# Substitutions in a nanobody against a STAS domain protein

The target is a STAS domain protein from Planctomycetaceae.

Target sequence: MPVAPQITNLDQATVVALGPDYKNITEEIVGSASNVLMTAAANEQPNLVLDFADIEFFGSSFIEVLFRVWKRLQQRGGRFALANVSTYCHEVLKTTHLDSIWPVCATVDDAARVLKTPV

Starting nanobody, numbered sequentially along the chain: QVQLVESGGGLVQAGDSLRLSCAASGRTYSYPSIGWFRQALGKEREFVAVITWGGGDTYYTDSVKGRFTISRDNAKNTVYLQMNSLKPEDTAVYYCARADFSGAGLLRNPNYYYYWGQGTQVTVSS

The predicted pose of the binder on its target:
Amino acid sequence: MPVAPQITNLDQATVVALGPDYKNITEEIVGSASNVLMTAAANEQPNLVLDFADIEFFGSSFIEVLFRVWKRLQQRGGRFALANVSTYCHEVLKTTHLDSIWPVCATVDDAARVLKTPV
Amino acid sequence: QVQLVESGGGLVQAGDSLRLSCAASGRTYSYPSIGWFRQALGKEREFVAVITWGGGDTYYTDSVKGRFTISRDNAKNTVYLQMNSLKPEDTAVYYCARADFSGAGLLRNPNYYYYWGQGTQVTVSS
Repeated sequence: MPVAPQITNLDQATVVALGPDYKNITEEIVGSASNVLMTAAANEQPNLVLDFADIEFFGSSFIEVLFRVWKRLQQRGGRFALANVSTYCHEVLKTTHLDSIWPVCATVDDAARVLKTPV
Repeated sequence: QVQLVESGGGLVQAGDSLRLSCAASGRTYSYPSIGWFRQALGKEREFVAVITWGGGDTYYTDSVKGRFTISRDNAKNTVYLQMNSLKPEDTAVYYCARADFSGAGLLRNPNYYYYWGQGTQVTVSS
């Protein structure tokens, strides 16, 4: 049975885990990933954590999705953080300088704590 | 529970060097971002330097570039701040702090650091 994306509501953030079907975020599935994330970005809680635990690869189209999500959150006074990022995905974020925009955290709990702290 | 302990402060003369240590205990499997901040008497706490989680990139405030070097010994779970060519203006209480994320543009803001040491005094006489 496929595992659907999970949206979990914490006090300080909405957490999205896309699940194992999103291991490689290709052009064929980037649209469904976008739909999940944009739905979560409309949640009452304006802070969002994307859990990267199942994500092993993503391309530039997914980066565009992340920017759209971030912009939606900002319009609502919310913030965006990434958690459980693999070494490979982290190097991609560093190369594109996205880790200077979004906190990249070891765990979901760390990310939620970072988003709780006013800045 | 994460604990941070600074050491290595003291009284020195202008032009001298000191090395501060920040020893961390608790969660040791993700190499945290460790920042150094300082607070002079009557002033706000200011960013000095950070070594980031993951890649170990280093960043400095402009007034210390070329004089201060931050480094990490992962085996000892300790971060060092080597302070060369000290000036009276460097006199402050120095704090180390821990953030469990990377991203140097964000790590200059002390509000991103959840865990703080109690500080070590550095006094530089002219």

All structures and binding outcomes here are computational predictions, and none has been measured.

Step 1. The starting nanobody, the running best at the outset, receives S30R and Y112D. S30 in CDR1 has no steady contact with the target, while Y112 in CDR3 hydrogen-bonds to target R79 and packs against target V114 and V119. Predicted affinity falls, and the variant cannot be placed reliably on the target. A short, charged aspartate probably covers the valines poorly, although the arginine may share the blame.

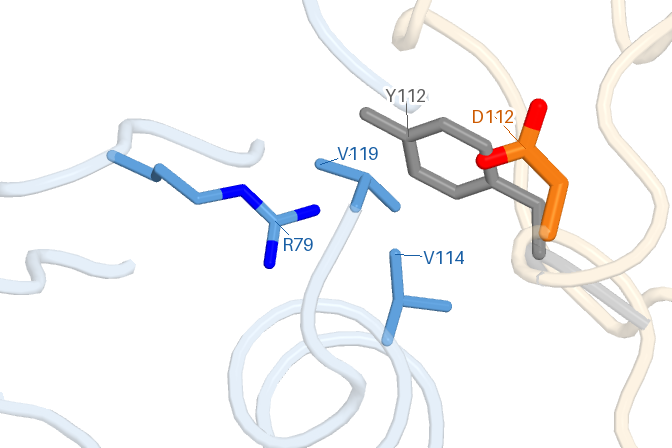
Y112D laid onto the earlier design's pose near target R79, V114 and V119, with the old side chain gray, the new one orange and target residues blue. Here and below, any dashes link polar atoms that lie close in one sampled model; only those that persist from model to model count as bonds in the text.

Step 2. S30L is paired with S102I. Binder S30 makes no lasting contact, whereas S102 in CDR3 hydrogen-bonds to target H90 and pairs backbone to backbone with target V104. Predicted affinity drops, leaving the binding mode uncertain. Isoleucine has no hydroxyl and may crowd the backbone pairing, but its effect cannot be separated from that of S30L.

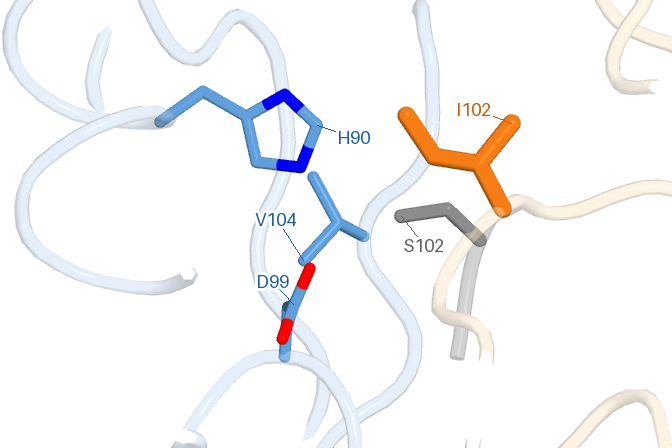
S102I with target H90, D99 and V104.

Step 3. L106K replaces a CDR3 leucine that rests on target P103. The predicted affinity falls, and no dependable pose emerges. A proline ring offers a nonpolar surface, so lysine would likely pay to shed water from its charge and gain little in return.

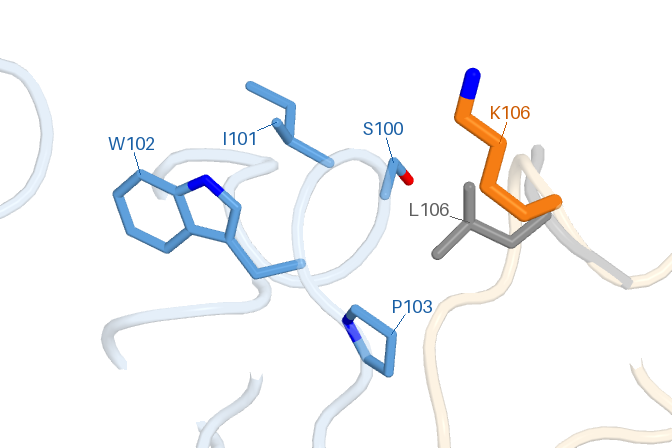
L106K laid onto the earlier design's pose beside target S100, I101, W102 and P103.

Step 4. L106I exchanges the same leucine, on target P103, for its isomer. Predicted affinity declines, and the modelled complex is unreliable. Isoleucine is just as hydrophobic but branches closer to the backbone, which suggests that shape matters here as well as chemistry.

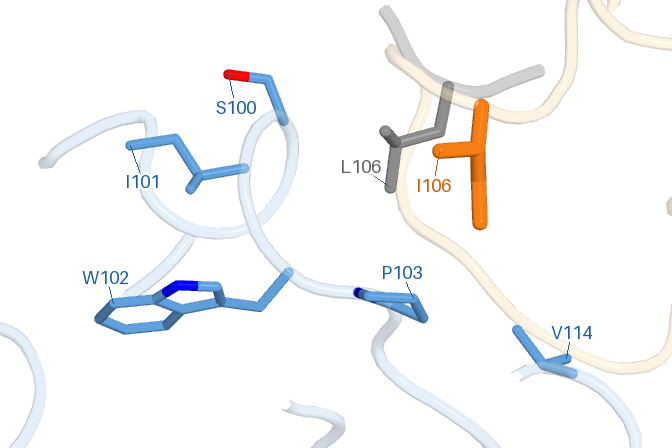
L106I with target S100, I101, W102, P103 and V114.

Step 5. D57Y and F101S are made together. D57 in CDR2 forms a salt bridge with target K94, and F101 in CDR3 lies against target P103, C105 and V114. The pair lowers predicted affinity and yields no trustworthy placement. Tyrosine cannot supply the negative charge and serine is too small and polar to replace the ring, so either loss could be responsible.

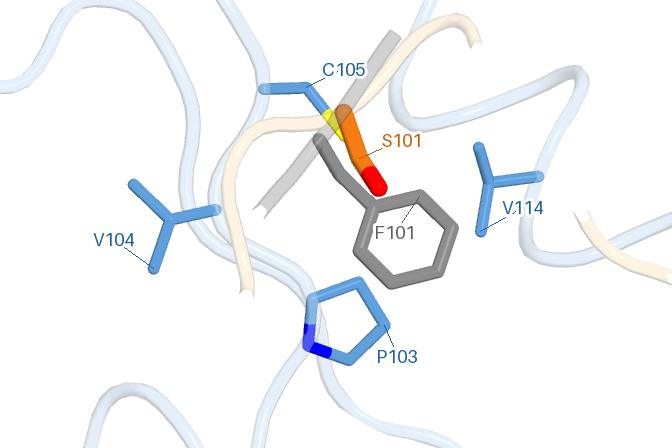
F101S with target P103, V104, C105 and V114.

Step 6. L106Q puts a neutral amide in place of the leucine that contacts target P103. Predicted affinity falls, with the nanobody's position left in doubt. Taken with the lysine and isoleucine results, this suggests that the site prefers both the nonpolar character and the particular shape of leucine.

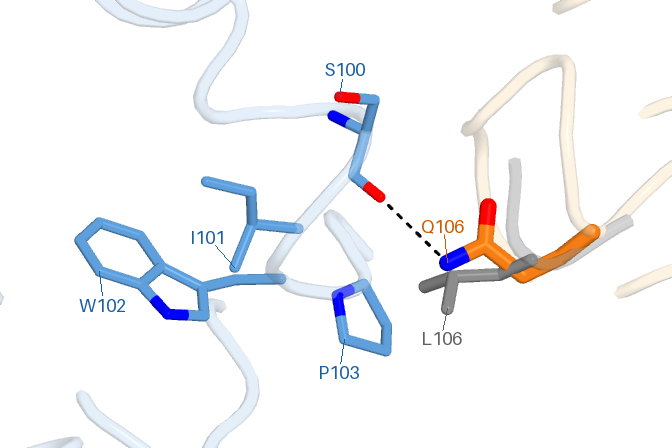
L106Q with target S100, I101, W102 and P103.

Step 7. N109G removes a CDR3 side chain that only grazes target V119. Affinity is predicted to fall, and no clear binding mode is found. So light a contact hardly explains this; glycine may instead loosen the loop that presents the neighboring contact residues.

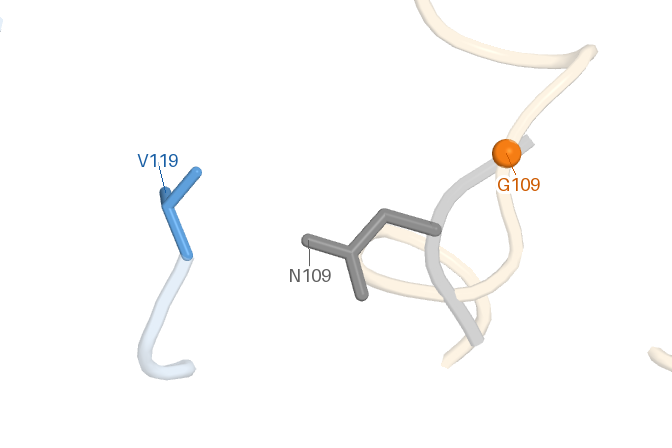
N109G with target V119.

Step 8. D100E lengthens a CDR3 aspartate that forms a salt bridge with target R113 while pressing against the like-charged target D110. Predicted affinity is essentially unchanged, and the starting nanobody remains the running best. E100 still lies against D110 but loses the salt bridge. That this costs so little hints that the bridge is worth little in such mixed electrostatic surroundings.

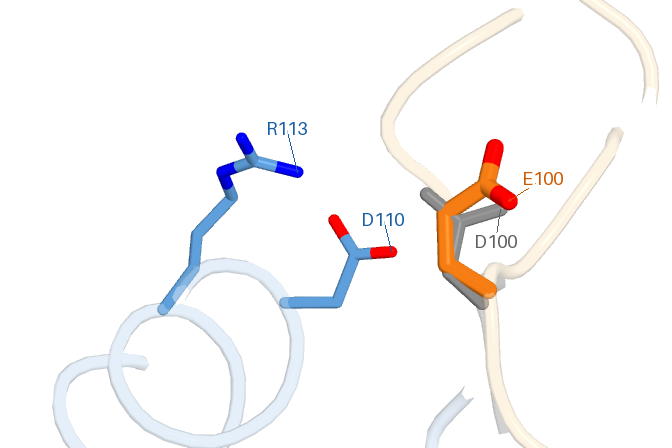
D100E with target D110 and R113.

Step 9. G103R adds a long, positive side chain at a CDR3 glycine that just brushes target D99. Predicted affinity goes down, and the variant has no well-defined pose. Although the nearby aspartate is a potential charge partner, the loop may need glycine's flexibility or lack room for arginine.

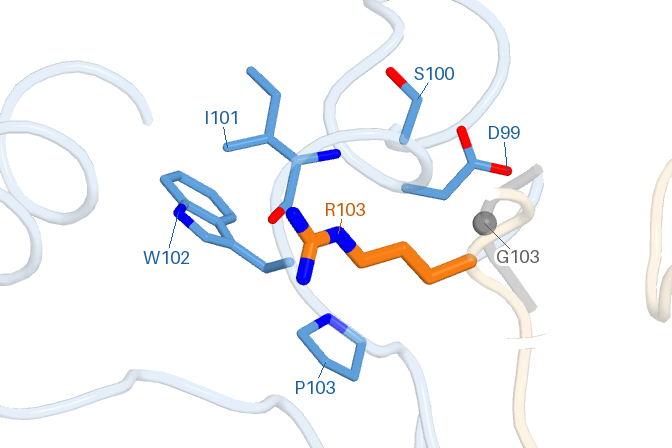
G103R with target D99, S100, I101, W102 and P103.

Step 10. L106W is combined with Y112R. Binder L106 sits on target P103, and Y112 touches target R79, V114 and V119. Predicted affinity falls, and the docking is uncertain. Tryptophan may be too bulky for the leucine site, and arginine would bring positive charge toward R79, but neither is tested alone.

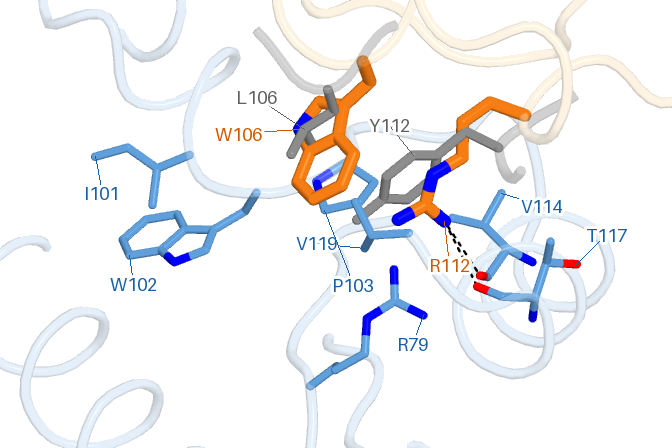
L106W and Y112R with target R79, I101, W102, P103, V114, T117 and V119.

Step 11. Y31H and Y114I are introduced together. Y31 in CDR1 has no consistent target contact, and Y114 in CDR3 packs against target R113. Predicted affinity rises, and this variant becomes the running best. H31 has no steady contact either, I114 keeps the packing on R113, and binder Y112 loses touch with target V114. An aliphatic side chain appears adequate beside the arginine, but the contacts neither explain the gain nor show which substitution provides it.

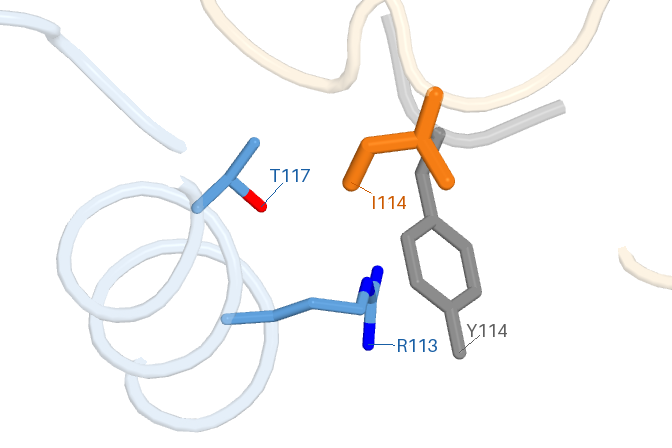
Y114I with target R113 and T117.

Step 12. D100K and F101D alter adjacent CDR3 residues. Binder D100 lies against target D110 and bridges to target R113, while F101 covers target P103, C105 and V114. Predicted affinity falls sharply, and no credible pose is obtained. Lysine might suit D110 but would repel R113, and aspartate puts a charge on a nonpolar patch. Either or both could account for the drop.

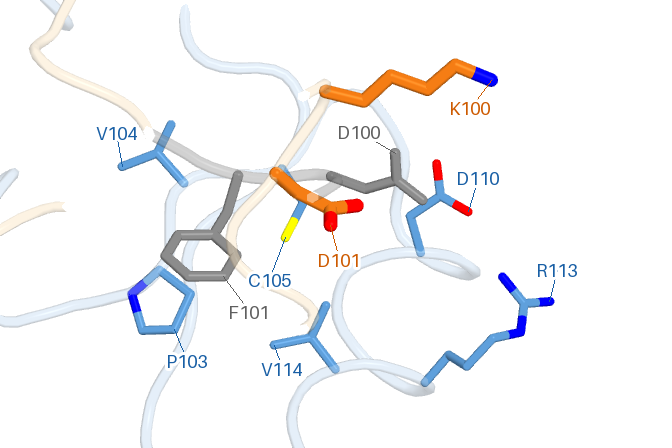
F101D and D100K with target P103, V104, C105, D110, R113 and V114.

Step 13. Y112F removes only the hydroxyl from a tyrosine that, in the running best, packs against target V119. The fall in predicted affinity is large, and the complex can no longer be modelled with confidence. The hydroxyl seems to matter, yet the contacts do not show why: the hydrogen bond to target R79 seen in the starting nanobody is not a steady feature of the running best.

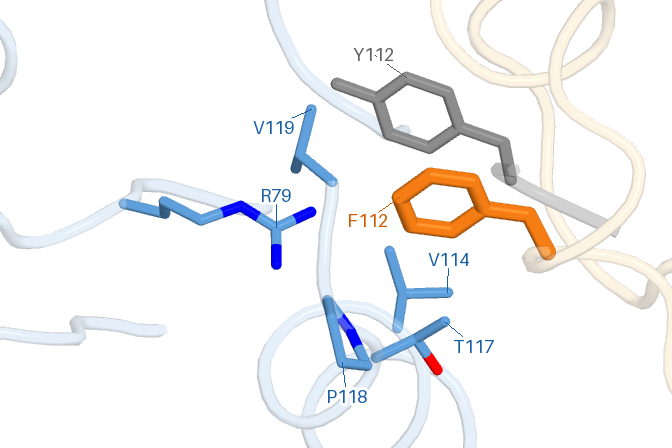
Y112F with target R79, V114, T117, P118 and V119.

Step 14. F101M swaps the ring lying on target P103, C105 and V114 for a flexible, nonpolar chain. Predicted affinity increases, making this the running best. M101 holds P103 and V114 but not C105. Elsewhere, binder R27 moves away from the like-charged target R113, binder Y29 loses a contact with target D110, and binder W53 loses a hydrogen bond to the target V104 backbone. Methionine plausibly preserves the essential hydrophobic packing, and reduced repulsion may help, though the source of the gain is unclear.

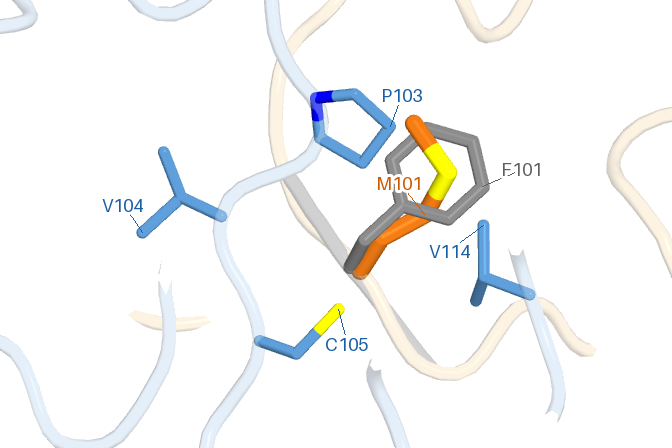
F101M with target P103, V104, C105 and V114.

Step 15. P32A replaces a CDR1 proline that has no regular contact with the target. Predicted affinity rises, and the substitution joins the running best. A32 makes no steady contact either, but binder Y112 regains target V114 and binder R27 returns to the vicinity of target R113. The benefit is probably indirect, since removing proline's backbone constraint may let the loops settle differently.

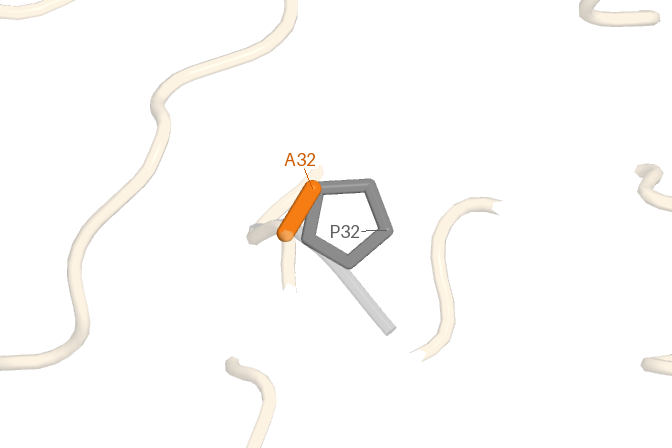
P32A, with no target residue close enough to be drawn.

Step 16. Y29F is made along with M101F, which restores the original phenylalanine. Binder Y29 now has no stable target contact, and M101 packs against target P103 and V114. Predicted affinity climbs, and both substitutions enter the running best. F101 touches the same residues as methionine did, while F29 has no steady partner. Binder H31 gains a hydrogen bond to target D110, W53 recovers its bond to the target V104 backbone, and R27 packs against target R113. Meanwhile, binder N111 and Y112 lose packing on target V119 and V114, respectively. The added hydrogen bonds may explain the gain, but neither substitution can be credited alone.

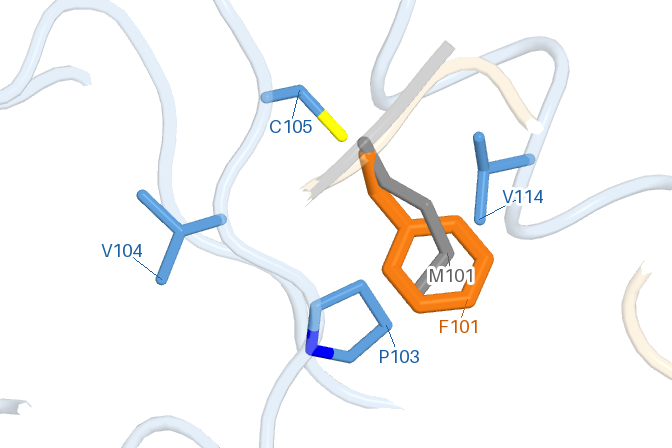
M101F with target P103, V104, C105 and V114.

Step 17. H31Y is paired with W53R. Binder H31 packs against target A106 and hydrogen-bonds to target D110. W53 in CDR2 covers target V104, C105 and A106 and hydrogen-bonds to the V104 backbone. Predicted affinity drops steeply. Y31 touches A106 and target T107 but loses the D110 bond, and R53 bonds to the V104 and C105 backbone but no longer packs on V104. Binder F101 gains contact with C105, and binder S102 gains hydrogen bonds to target H90 and the V104 backbone. These additions apparently cannot make up for losing the broad indole surface, the histidine's bond, or both.

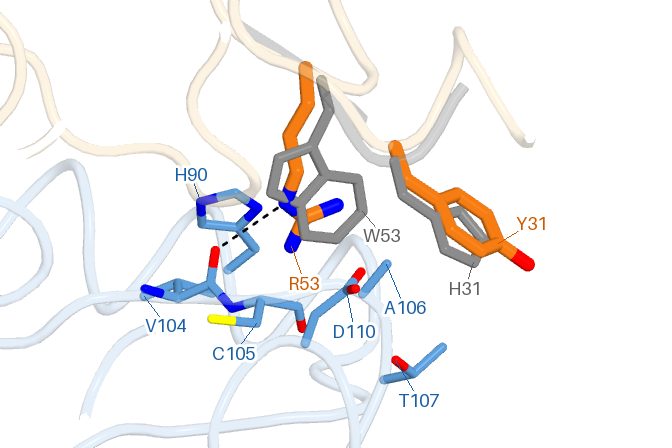
W53R and H31Y with target H90, V104, C105, A106, T107 and D110.

Step 18. S102L and N111W enlarge two CDR3 residues. Binder S102 pairs with the backbone of target V104, and N111 lightly touches target P118 and V119. Predicted affinity falls by a wide margin. L102 keeps the backbone bond and packs on target H90 and V104, W111 packs on P118 and V119, and the backbone of binder G105 bonds to target S100. However, binder W53 loses both its packing and its hydrogen bond at V104, and binder L106 loses target I101. The added bulk seems to displace more valuable contacts, though the two substitutions' shares are unknown.

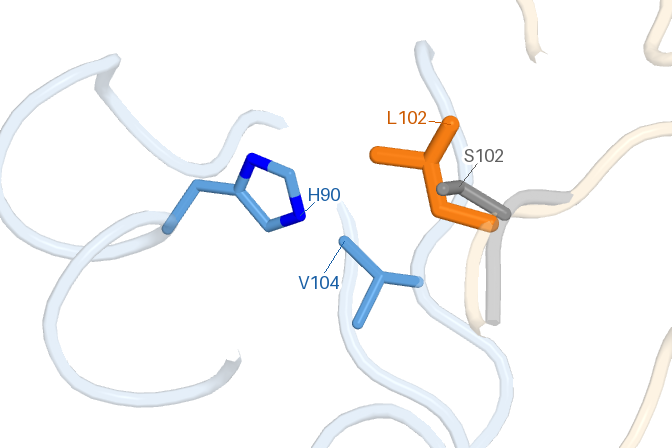
S102L with target H90 and V104.

The best design overall comes from step 16 and carries Y29F, Y31H, P32A and Y114I. Its modelled interface is confident, and its predicted affinity is far above that of the starting nanobody.

Final sequence: QVQLVESGGGLVQAGDSLRLSCAASGRTFSHASIGWFRQALGKEREFVAVITWGGGDTYYTDSVKGRFTISRDNAKNTVYLQMNSLKPEDTAVYYCARADFSGAGLLRNPNYYIYWGQGTQVTVSS

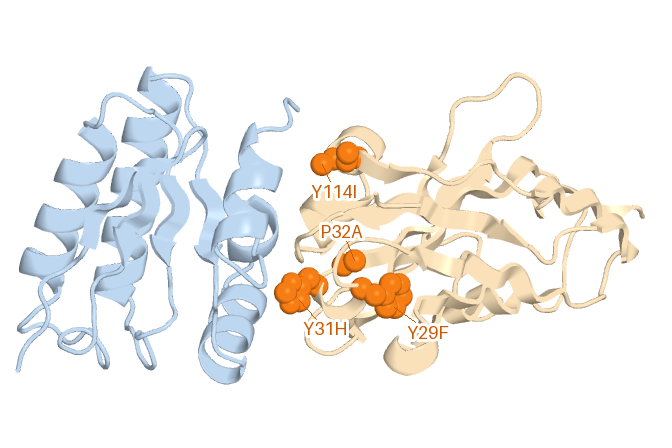
The whole final complex, with the target pale blue, the binder pale orange and the side chains that differ from the start shown as orange spheres.

The predictions favor a binder that covers the target's stretch from S100 to A106 with well-fitted nonpolar side chains. Binder L106 lies along target S100 to P103, and no replacement tried there is tolerated. Binder position 101 suits phenylalanine or methionine against target P103 and V114. Binder W53 covers target V104 to A106 and hydrogen-bonds to the V104 backbone, as does the backbone of binder S102. A small residue at binder position 102 looks safest, although larger ones appear only in paired substitutions.

Around this core, the favored design keeps binder D57 opposite target K94, H31 bonded to target D110, and an acidic residue at binder position 100 near target R113. It also retains binder Y112, hydroxyl included, against target V119, while binder I114 ends up against target T117. Changes away from direct contacts can pay off, as P32A does.

The predictions argue against putting charged or polar side chains on the nonpolar patch, replacing binder G103 with arginine or N109 with glycine, and adding bulk that gains new contacts at the expense of those made by binder W53 and L106.